# Fitting an antibody to the strands of a heavy-metal-associated domain

A methionine, flexible and greasy, begins the target's chain and is the lone loop residue in a site otherwise made of β-strands. The target is a bacterial heavy-metal-associated domain-containing protein, and the binder is an antibody Fv.

Target sequence: MRTEILKVTGMTCGGCVSIIENALRTVPGVSSVAVSLANQEAIVQFSEAQTSQEQLQSAIEKAGYGVAKSGLAAPVSAKGGCCA

Starting Fv: VH: DVQLQESGPSLVKPSQTLSLTCSVTGDSVTNDFWSWIRKFPGNRLEYMGYVLTEDRALYNPSLKSRISITRDTSKNQYYLDLNSVTTEDTATYYCANQELDYWGQGTLVTVSA VL: DIVLTQSPATLSVTPGNSVSLSCRASQSVDILLHWYQQKSHESPRLLIKYASERESGIPSRFRGRGRGTRFRLSINSVETEDFGMYFCQQQYEFIPTFGGGTKLEIK

Co-folded model of the target and the binder:
């Protein structure tokens, strides 16, 4: 099992946290997820045999958010509909 | 091969801070996440937490107000600070990587007046 | 916290005989359950990861099985070097927990 920190963009409220957590929990091989609005990040524990960082990033992007690495992340639509 | 070695005091007084160092050789401290585990008298093991970056660590909730785990990439070391110790913190302390496939030899720390 | 309950607490065996050690989790940990051996004055040694995968260098007489909440470690034809403590550990949560251990001792 491996732990990674993903820097998430576009997260503006508590509803965004739940959406991102649920999206990450559906990825095969993910055992634990902690998403922080204050830190703009997701901490994920996953099986390297089942899951890649690219799959985690894709799940966040499909939920309507961006992932920053060491540089510019591709922005996604502001407000995935969770904060209105 | 990765090798881990604990160092620090063997005796600490109640209410003081227990401070331990783990020296990592054979790999960079930046290439893994690094943990502290302790074994109490009576053979109970407790995973205390692990450091991910200079700014981020995850801690056992039972210790969260008292524990700090940090790393120093220039010295290739990481550290445990446990505040406000009591006699119940007497244990053998181990450093290990986050996945627990590399362990130090352990260091016995006694908390006594 | 996920509580791991190991039984028996102590297991006395004559070398050459086989034993089975139990670990039960308070909730499902899927296959994210590992087994460690710790002999006197030594650090824990990883034996089995992910319920059934032997770590490199571990003899084939050690066999793990289980999924969910019930796990077992079998040792066929126990050798004198096998006596010591055995711990299960879950890796389902960010902070793992350990079982209370089983002491394997000579009869």
């Amino acid at each position: 099992m491996r732990t990674e920190i993903l820097k998430v963009t576009g997260m503006t409220c508590g509803g965004c946290v739940s959406i991102i957590e649920n999206a990450l929990r559906t990825v095969p091989g993910v055992s634990s997820v902690a998403v922080s609005l204050a830190n703009q990040e997701a901490i994920v524990q996953f099986s390297e045999a089942q899951t890649s960082q690219e799959q985690l990033q894709s799940a966040i992007e499909k939920a309507g958010y961006g992932v920053a690495k060491s540089g510019l992340a591709a922005p996604v639509s502001a407000k995935g509909g969770c904060c209105a | 091969d990765v090798q881990l070695q604990e160092s620090g005091p063997s005796l600490v007084k109640p209410s003081q801070t227990l401070s331990l160092t783990c020296s990592v050789t054979g790999d960079s401290v930046t290439n893994d996440f690094w943990s502290w585990i302790r074994k109490f008298p009576g053979n109970r093991l407790e995973y205390m937490g692990y450091v991910l970056t200079e700014d981020r660590a995850l801690y056992n909730p039972s210790l969260k107000s008292r524990i700090s785990i940090t790393r120093d990439t220039s010295k290739n070391q990481y550290y445990l600070d446990l505040n406000s110790v009591t006699t119940e913190d007497t244990a053998t302390y181990y450093c290990a990587n986050q996945e627990l496939d590399y362990w130090g030899q352990g260091t016995l720390v006694t908390v006594s007046a | 916290d996920i509580v791991l309950t190991q039984s028996p607490a102590t297991l006395s065996v004559t070398p050459g005989n086989s034993v089975s050690l139990s670990c039960r989790a308070s909730q499902s940990v899927d296959i994210l359950l590992h087994w460690y051996q710790q002999k006197s004055h030594e650090s824990p040694r990883l034996l089995i990861k992910y319920a059934s995968e032997r770590e490199s260098g571990i003899p084939s007489r050690f066999r793990g099985r289980g999924r969910g909440t019930r796990f077992r470690l079998s040792i066929n034809s126990v050798e004198t070097e096998d006596f010591g403590m055995y711990f299960c550990q879950q890796q389902y949560e960010f902070i793992p927990t350990f079982g209370g251990g089983t002491k394997l001792e000579i009869k």

All structures and binding effects here are predicted by computer, not measured. Antibody residues carry H: (heavy) or L: (light) and are numbered sequentially along each chain; target residues have no prefix. Each mutant is built on, and compared with, the best design so far, called the template.

## 1. H:Glu99Asp and L:Tyr92Phe

This pair is predicted to benefit binding and becomes the template. In CDR-H3, the shorter H:Asp99 gives up a hydrogen bond to the Met1 backbone but escapes the like charge of Glu48, which may ease repulsion. In CDR-L3, L:Phe92 keeps backbone bonds to Ser31 and Ser32 but not Gln45. H:Gln98 gains a bond to Thr3. Neither mutation can be credited alone.

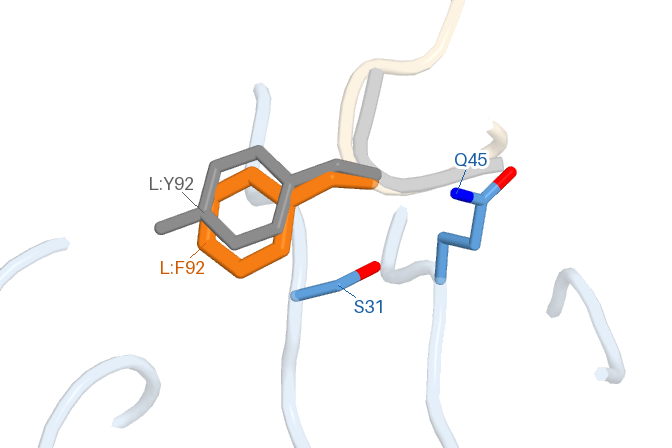
L:Tyr92Phe beside Ser31 and Gln45, with the old side chain gray, the new one orange and target residues blue. These views use one predicted model apiece and draw its polar contacts as dashes; the text follows the consensus of the predictions, so the two can differ.

## 2. H:Leu58Ser

In the model, H:Leu58Ser appears to compromise binding severely and is dropped. This CDR-H2 leucine rests against Ile43, whereas serine yields no reliable complex. A small polar group probably cannot replace the hydrophobic bulk.

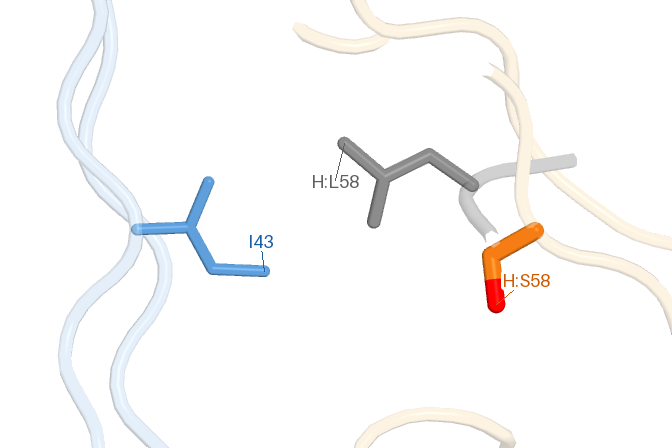
H:Leu58Ser beside Ile43.

## 3. H:Phe33Ile, H:Gln98Lys, L:Leu32Tyr and L:Phe94Tyr

With these mutations, predicted binding is greatly diminished, so the template stays. Beforehand, H:Phe33 and H:Gln98 meet Thr3, L:Leu32 touches Met1, and L:Phe94 spans Ser32 to Ala34 and Ile43 to Gln45. The mutant cannot be placed with confidence, leaving the culprit unclear.

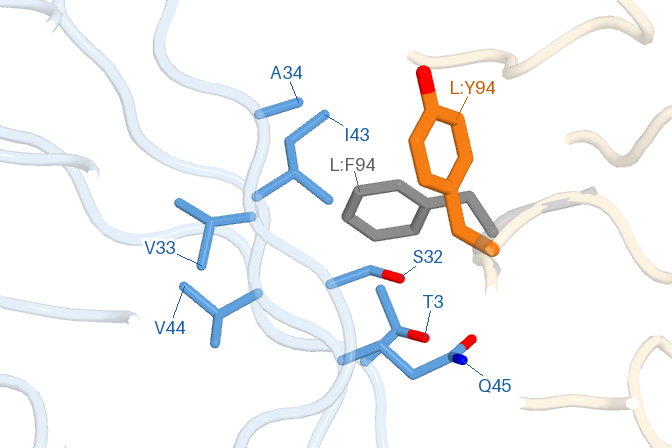
L:Phe94Tyr laid onto the template's pose, near Thr3, Ser32 to Ala34 and Ile43 to Gln45.

## 4. H:Leu52Phe

The H:Leu52Phe mutant's modelled hold is firmer, and it becomes the template. Leucine in this CDR-H2 position reaches only Ile5; the broader ring also covers Thr3 and Ile43, plausibly burying more surface. Nearby, H:Phe33 gains contact with Arg2 and H:Arg56 with Ile5, while H:Tyr50 replaces H:Gln98 in hydrogen bonding to Thr3.

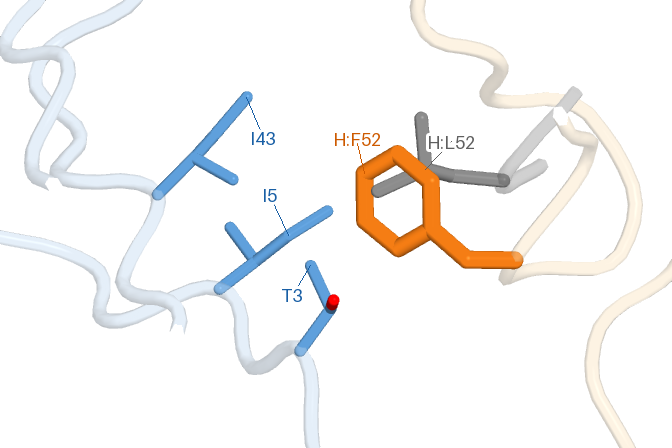
H:Leu52Phe with Thr3, Ile5 and Ile43.

## 5. L:Tyr50Gln

Carrying L:Tyr50Gln, the complex is predicted to be more stable, and the mutation is kept. This CDR-L2 tyrosine only grazes Met1 in the template, and glutamine makes no lasting contact. H:Leu58 settles against Ile43, but the local contacts do not explain the gain.

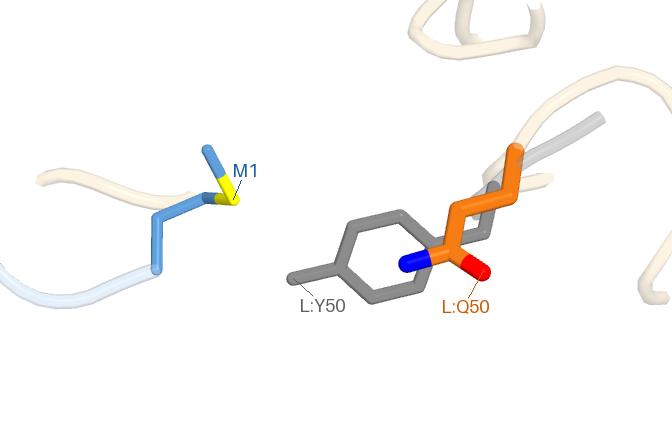
L:Tyr50Gln near Met1.

## 6. L:Phe94Tyr

Alone, L:Phe94Tyr is expected to be highly detrimental to binding and is discarded. Phenylalanine lies across the strands bearing Val33 and Val44; tyrosine gives no trustworthy pose. Its hydroxyl may lack room or a polar partner. This mutation could by itself account for mutant 3.

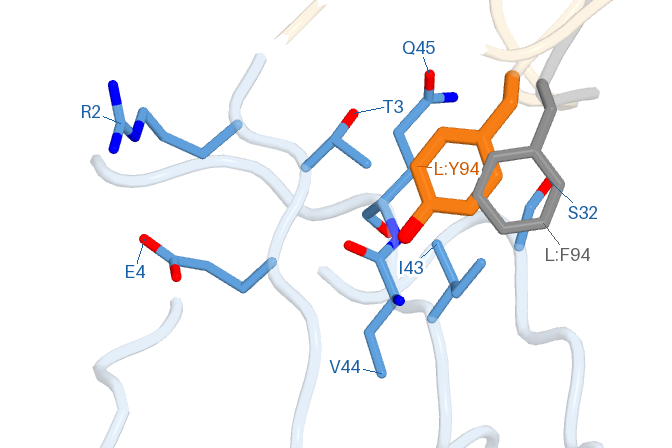
L:Phe94Tyr laid onto the template's pose, near Arg2 to Glu4, Ser32 and Ile43 to Gln45.

## 7. H:Phe52Asn

By computation, H:Phe52Asn appears to weaken binding sharply, so phenylalanine stays. The ring covers Thr3, Ile5 and Ile43, and no dependable complex emerges with asparagine. A small amide probably suits this largely nonpolar patch poorly.

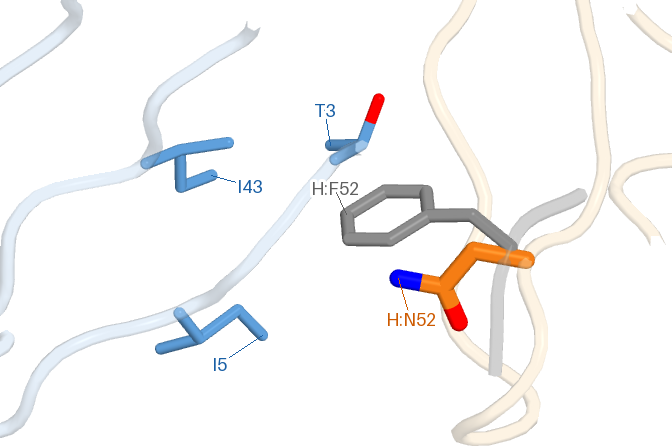
H:Phe52Asn laid onto the template's pose, with Thr3, Ile5 and Ile43.

## 8. H:Phe33Glu

With H:Phe33Glu, predicted binding is enhanced, giving a new template. Glutamate in CDR-H1 still lies against Arg2 and Thr3 and adds hydrogen bonds to the Thr3 backbone and side chain, which a phenyl ring cannot offer. These seem to outweigh losing the L:Leu32 contact with Met1 and the L:Phe92 backbone bond to Ser31.

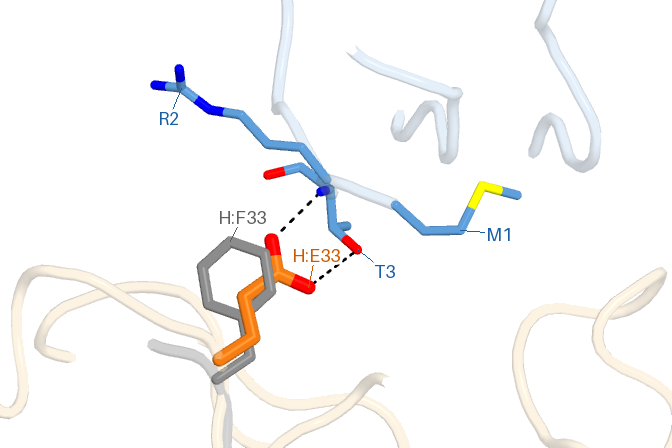
H:Phe33Glu with Met1, Arg2 and Thr3.

## 9. H:Arg56Lys and L:Leu32Asp

This mutant's computed hold is far looser, and it is set aside. In CDR-H2, H:Lys56 still touches Ile5 but loses arginine's salt bridge to Glu41, despite having the same charge. In CDR-L1, L:Asp32 loses leucine's faint contact with Met1 and Ser31. Packing of H:Tyr50 on Thr3 and L:Gln91 on Met1 also disappears. Either mutation could be responsible.

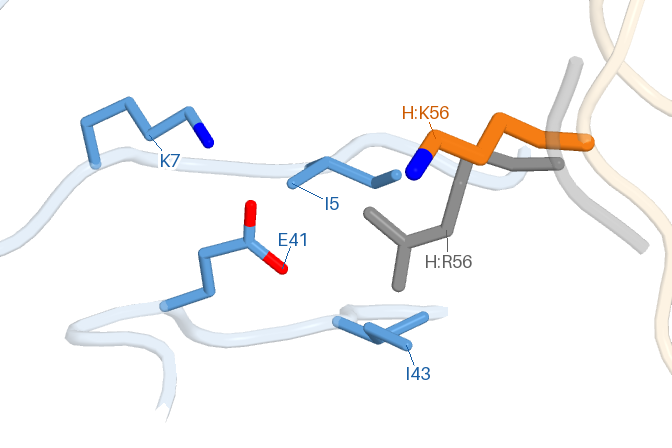
H:Arg56Lys with Ile5, Lys7, Glu41 and Ile43.

## 10. H:Asp99Lys and L:Phe94Val

Carrying this pair, the modelled complex is much less stable, and neither is kept. H:Asp99, which bonds to the Met1 backbone in this template, becomes a lysine that merely leans on Met1. L:Val94 retains Ser32 to Ala34 and makes a backbone bond to Gln45, but no longer packs against Ile43 to Gln45. Valine may be too short to span both strands, though the two effects cannot be separated.

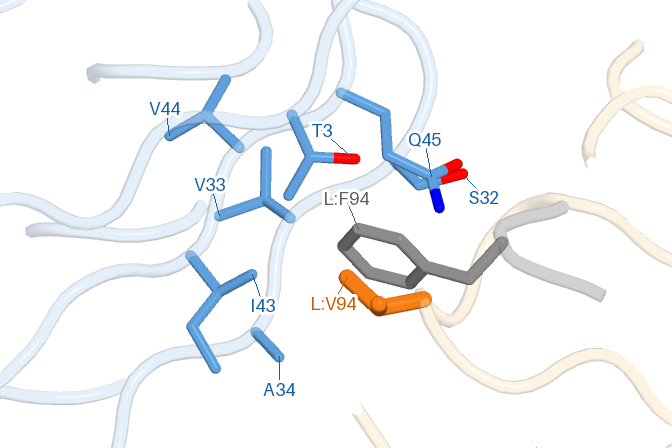
L:Phe94Val with Thr3, Ser32 to Ala34 and Ile43 to Gln45.

## 11. H:Leu58Ile

H:Leu58Ile is predicted to be roughly neutral for binding, so the template stands. Leucine packs against Ile43, while isoleucine only brushes it and Thr3. Read alongside the serine mutant, this suggests that hydrophobic character matters more here than close contact.

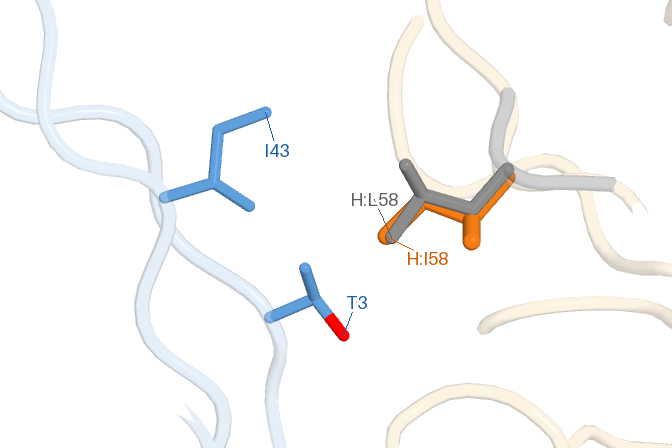
H:Leu58Ile with Thr3 and Ile43.

## 12. H:Tyr50Arg, H:Leu58Ile, L:Glu93Gly and L:Pro96Ala

In the model, this set appears to boost binding, and all four are carried forward. H:Arg50 preserves tyrosine's hydrogen bonds to Thr3 and Gln45 without its packing, and H:Ile58 again touches lightly. L:Gly93 turns a glancing contact into a backbone bond to Gln45, perhaps through added flexibility. Neither L:Pro96 nor L:Ala96 steadily meets the target. H:Gln98 and L:Leu32 gain contact with Met1, and L:Phe92 regains its Ser31 bond. The credit belongs to the group.

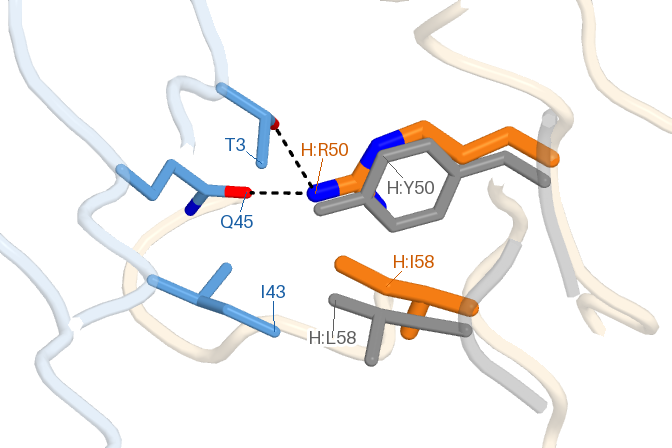
H:Tyr50Arg and H:Leu58Ile with Thr3, Ile43 and Gln45.

## 13. L:Phe94Ile

With L:Phe94Ile, computed binding is greatly diminished, and phenylalanine remains. Of the ring's broad footprint, isoleucine retains only Ser32, and L:Leu32 slips off Met1. Hydrophobicity seems insufficient without the ring's reach and flat shape.

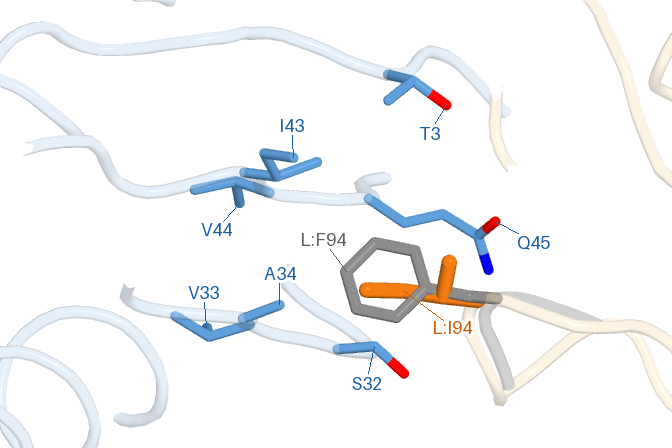
L:Phe94Ile with Thr3, Ser32 to Ala34 and Ile43 to Gln45.

## 14. H:Phe52Tyr, H:Ile58Leu, L:Gln91Phe and L:Phe94Met

This mutant's predicted hold is much looser, and it is dropped. H:Tyr52 keeps Thr3 but loses Ile5, and H:Leu58 grazes only Thr3. L:Phe91 preserves glutamine's contacts with Met1 and Gln45, while L:Met94 keeps the ring's contacts except Ala34. Packing of L:Leu32 on Met1 and L:Phe92 on Ser31 is also lost. Small losses may add up, but no cause is isolated.

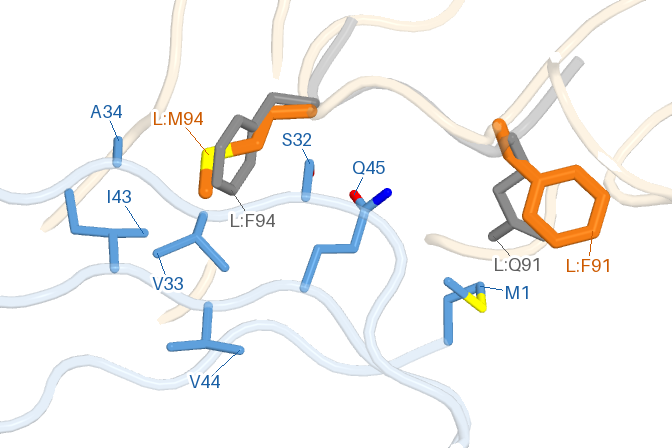
L:Phe94Met and L:Gln91Phe with Met1, Ser32 to Ala34 and Ile43 to Gln45.

## 15. H:Glu33His

Carrying H:Glu33His, the complex is computed to be less stable, so glutamate stays. Histidine still lies against Arg2 and Thr3 but trades the hydrogen bonds with Thr3 for bonding to Arg2. As in mutant 8, the Thr3 bonds seem to be what is valuable.

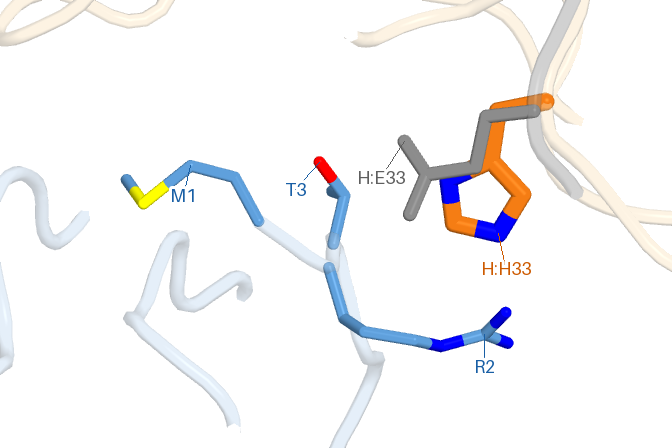
H:Glu33His with Met1, Arg2 and Thr3.

## 16. H:Arg56Thr and L:Leu32Ala

This pair is expected to be detrimental to binding and is not kept. H:Thr56 retains Ile5 and removes a like charge near Lys7, but forfeits the Glu41 salt bridge. The small L:Ala32 scarcely reaches Met1, where leucine packs. Mutant 9 also changes both positions together, so their shares remain unresolved.

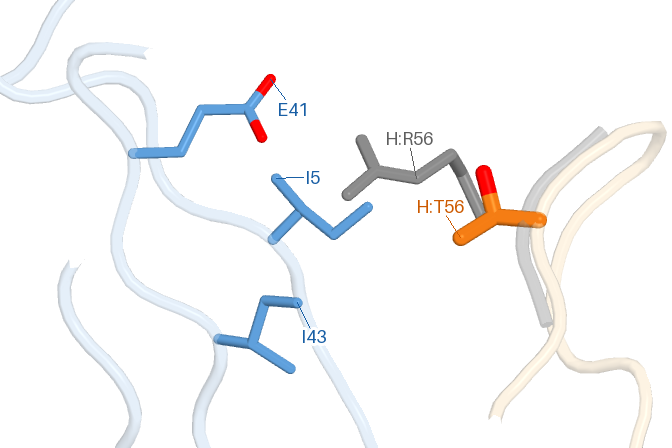
H:Arg56Thr with Ile5, Glu41 and Ile43.

## 17. H:Thr53Ser

In the prediction, H:Thr53Ser appears neutral, and the template is unchanged. Neither side chain at this CDR-H2 position steadily contacts the target, so the lost methyl group probably matters little.

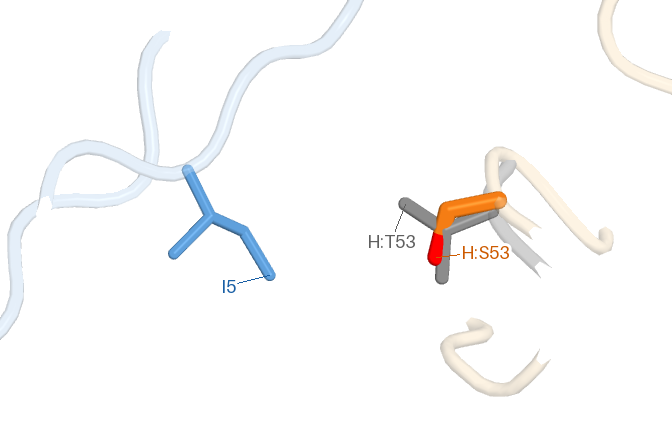
H:Thr53Ser with Ile5.

## What this target wants

The best design is mutant 12, predicted to bind far better than the start. It carries H:Phe33Glu, H:Tyr50Arg, H:Leu52Phe, H:Leu58Ile, H:Glu99Asp, L:Tyr50Gln, L:Tyr92Phe, L:Glu93Gly and L:Pro96Ala.

Final Fv: VH: DVQLQESGPSLVKPSQTLSLTCSVTGDSVTNDEWSWIRKFPGNRLEYMGRVFTEDRAIYNPSLKSRISITRDTSKNQYYLDLNSVTTEDTATYYCANQDLDYWGQGTLVTVSA VL: DIVLTQSPATLSVTPGNSVSLSCRASQSVDILLHWYQQKSHESPRLLIKQASERESGIPSRFRGRGRGTRFRLSINSVETEDFGMYFCQQQFGFIATFGGGTKLEIK

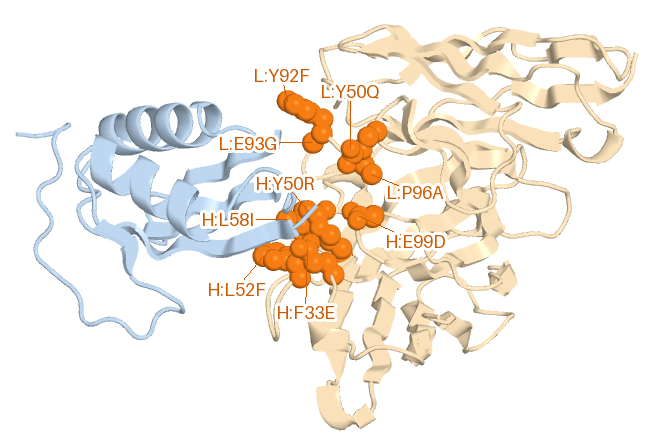
The final complex, with the target pale blue, the binder pale orange and side chains that differ from the start as orange spheres.

The predictions favor plain aromatic rings on the strands: L:Phe94 across Ser32 to Ala34 and Ile43 to Gln45, and H:Phe52 over Thr3 and Ile5. They also favor H:Glu33 hydrogen bonding to Thr3, and a hydrophobic leucine or isoleucine at H:58.

Other favored features are tested only in combination: H:Arg56 paired with Glu41, H:Arg50 bridging Thr3 and Gln45, L:Leu32 and H:Asp99 around Met1, and the backbone of L:91 to L:93 bonding to Ser31, Ser32 and Gln45.

The predictions argue against tyrosine or isoleucine at L:94, small polar residues at H:52 or H:58, and histidine in place of H:Glu33. Every mutant that replaces L:Phe94 fares far worse, even when the only difference is a hydroxyl.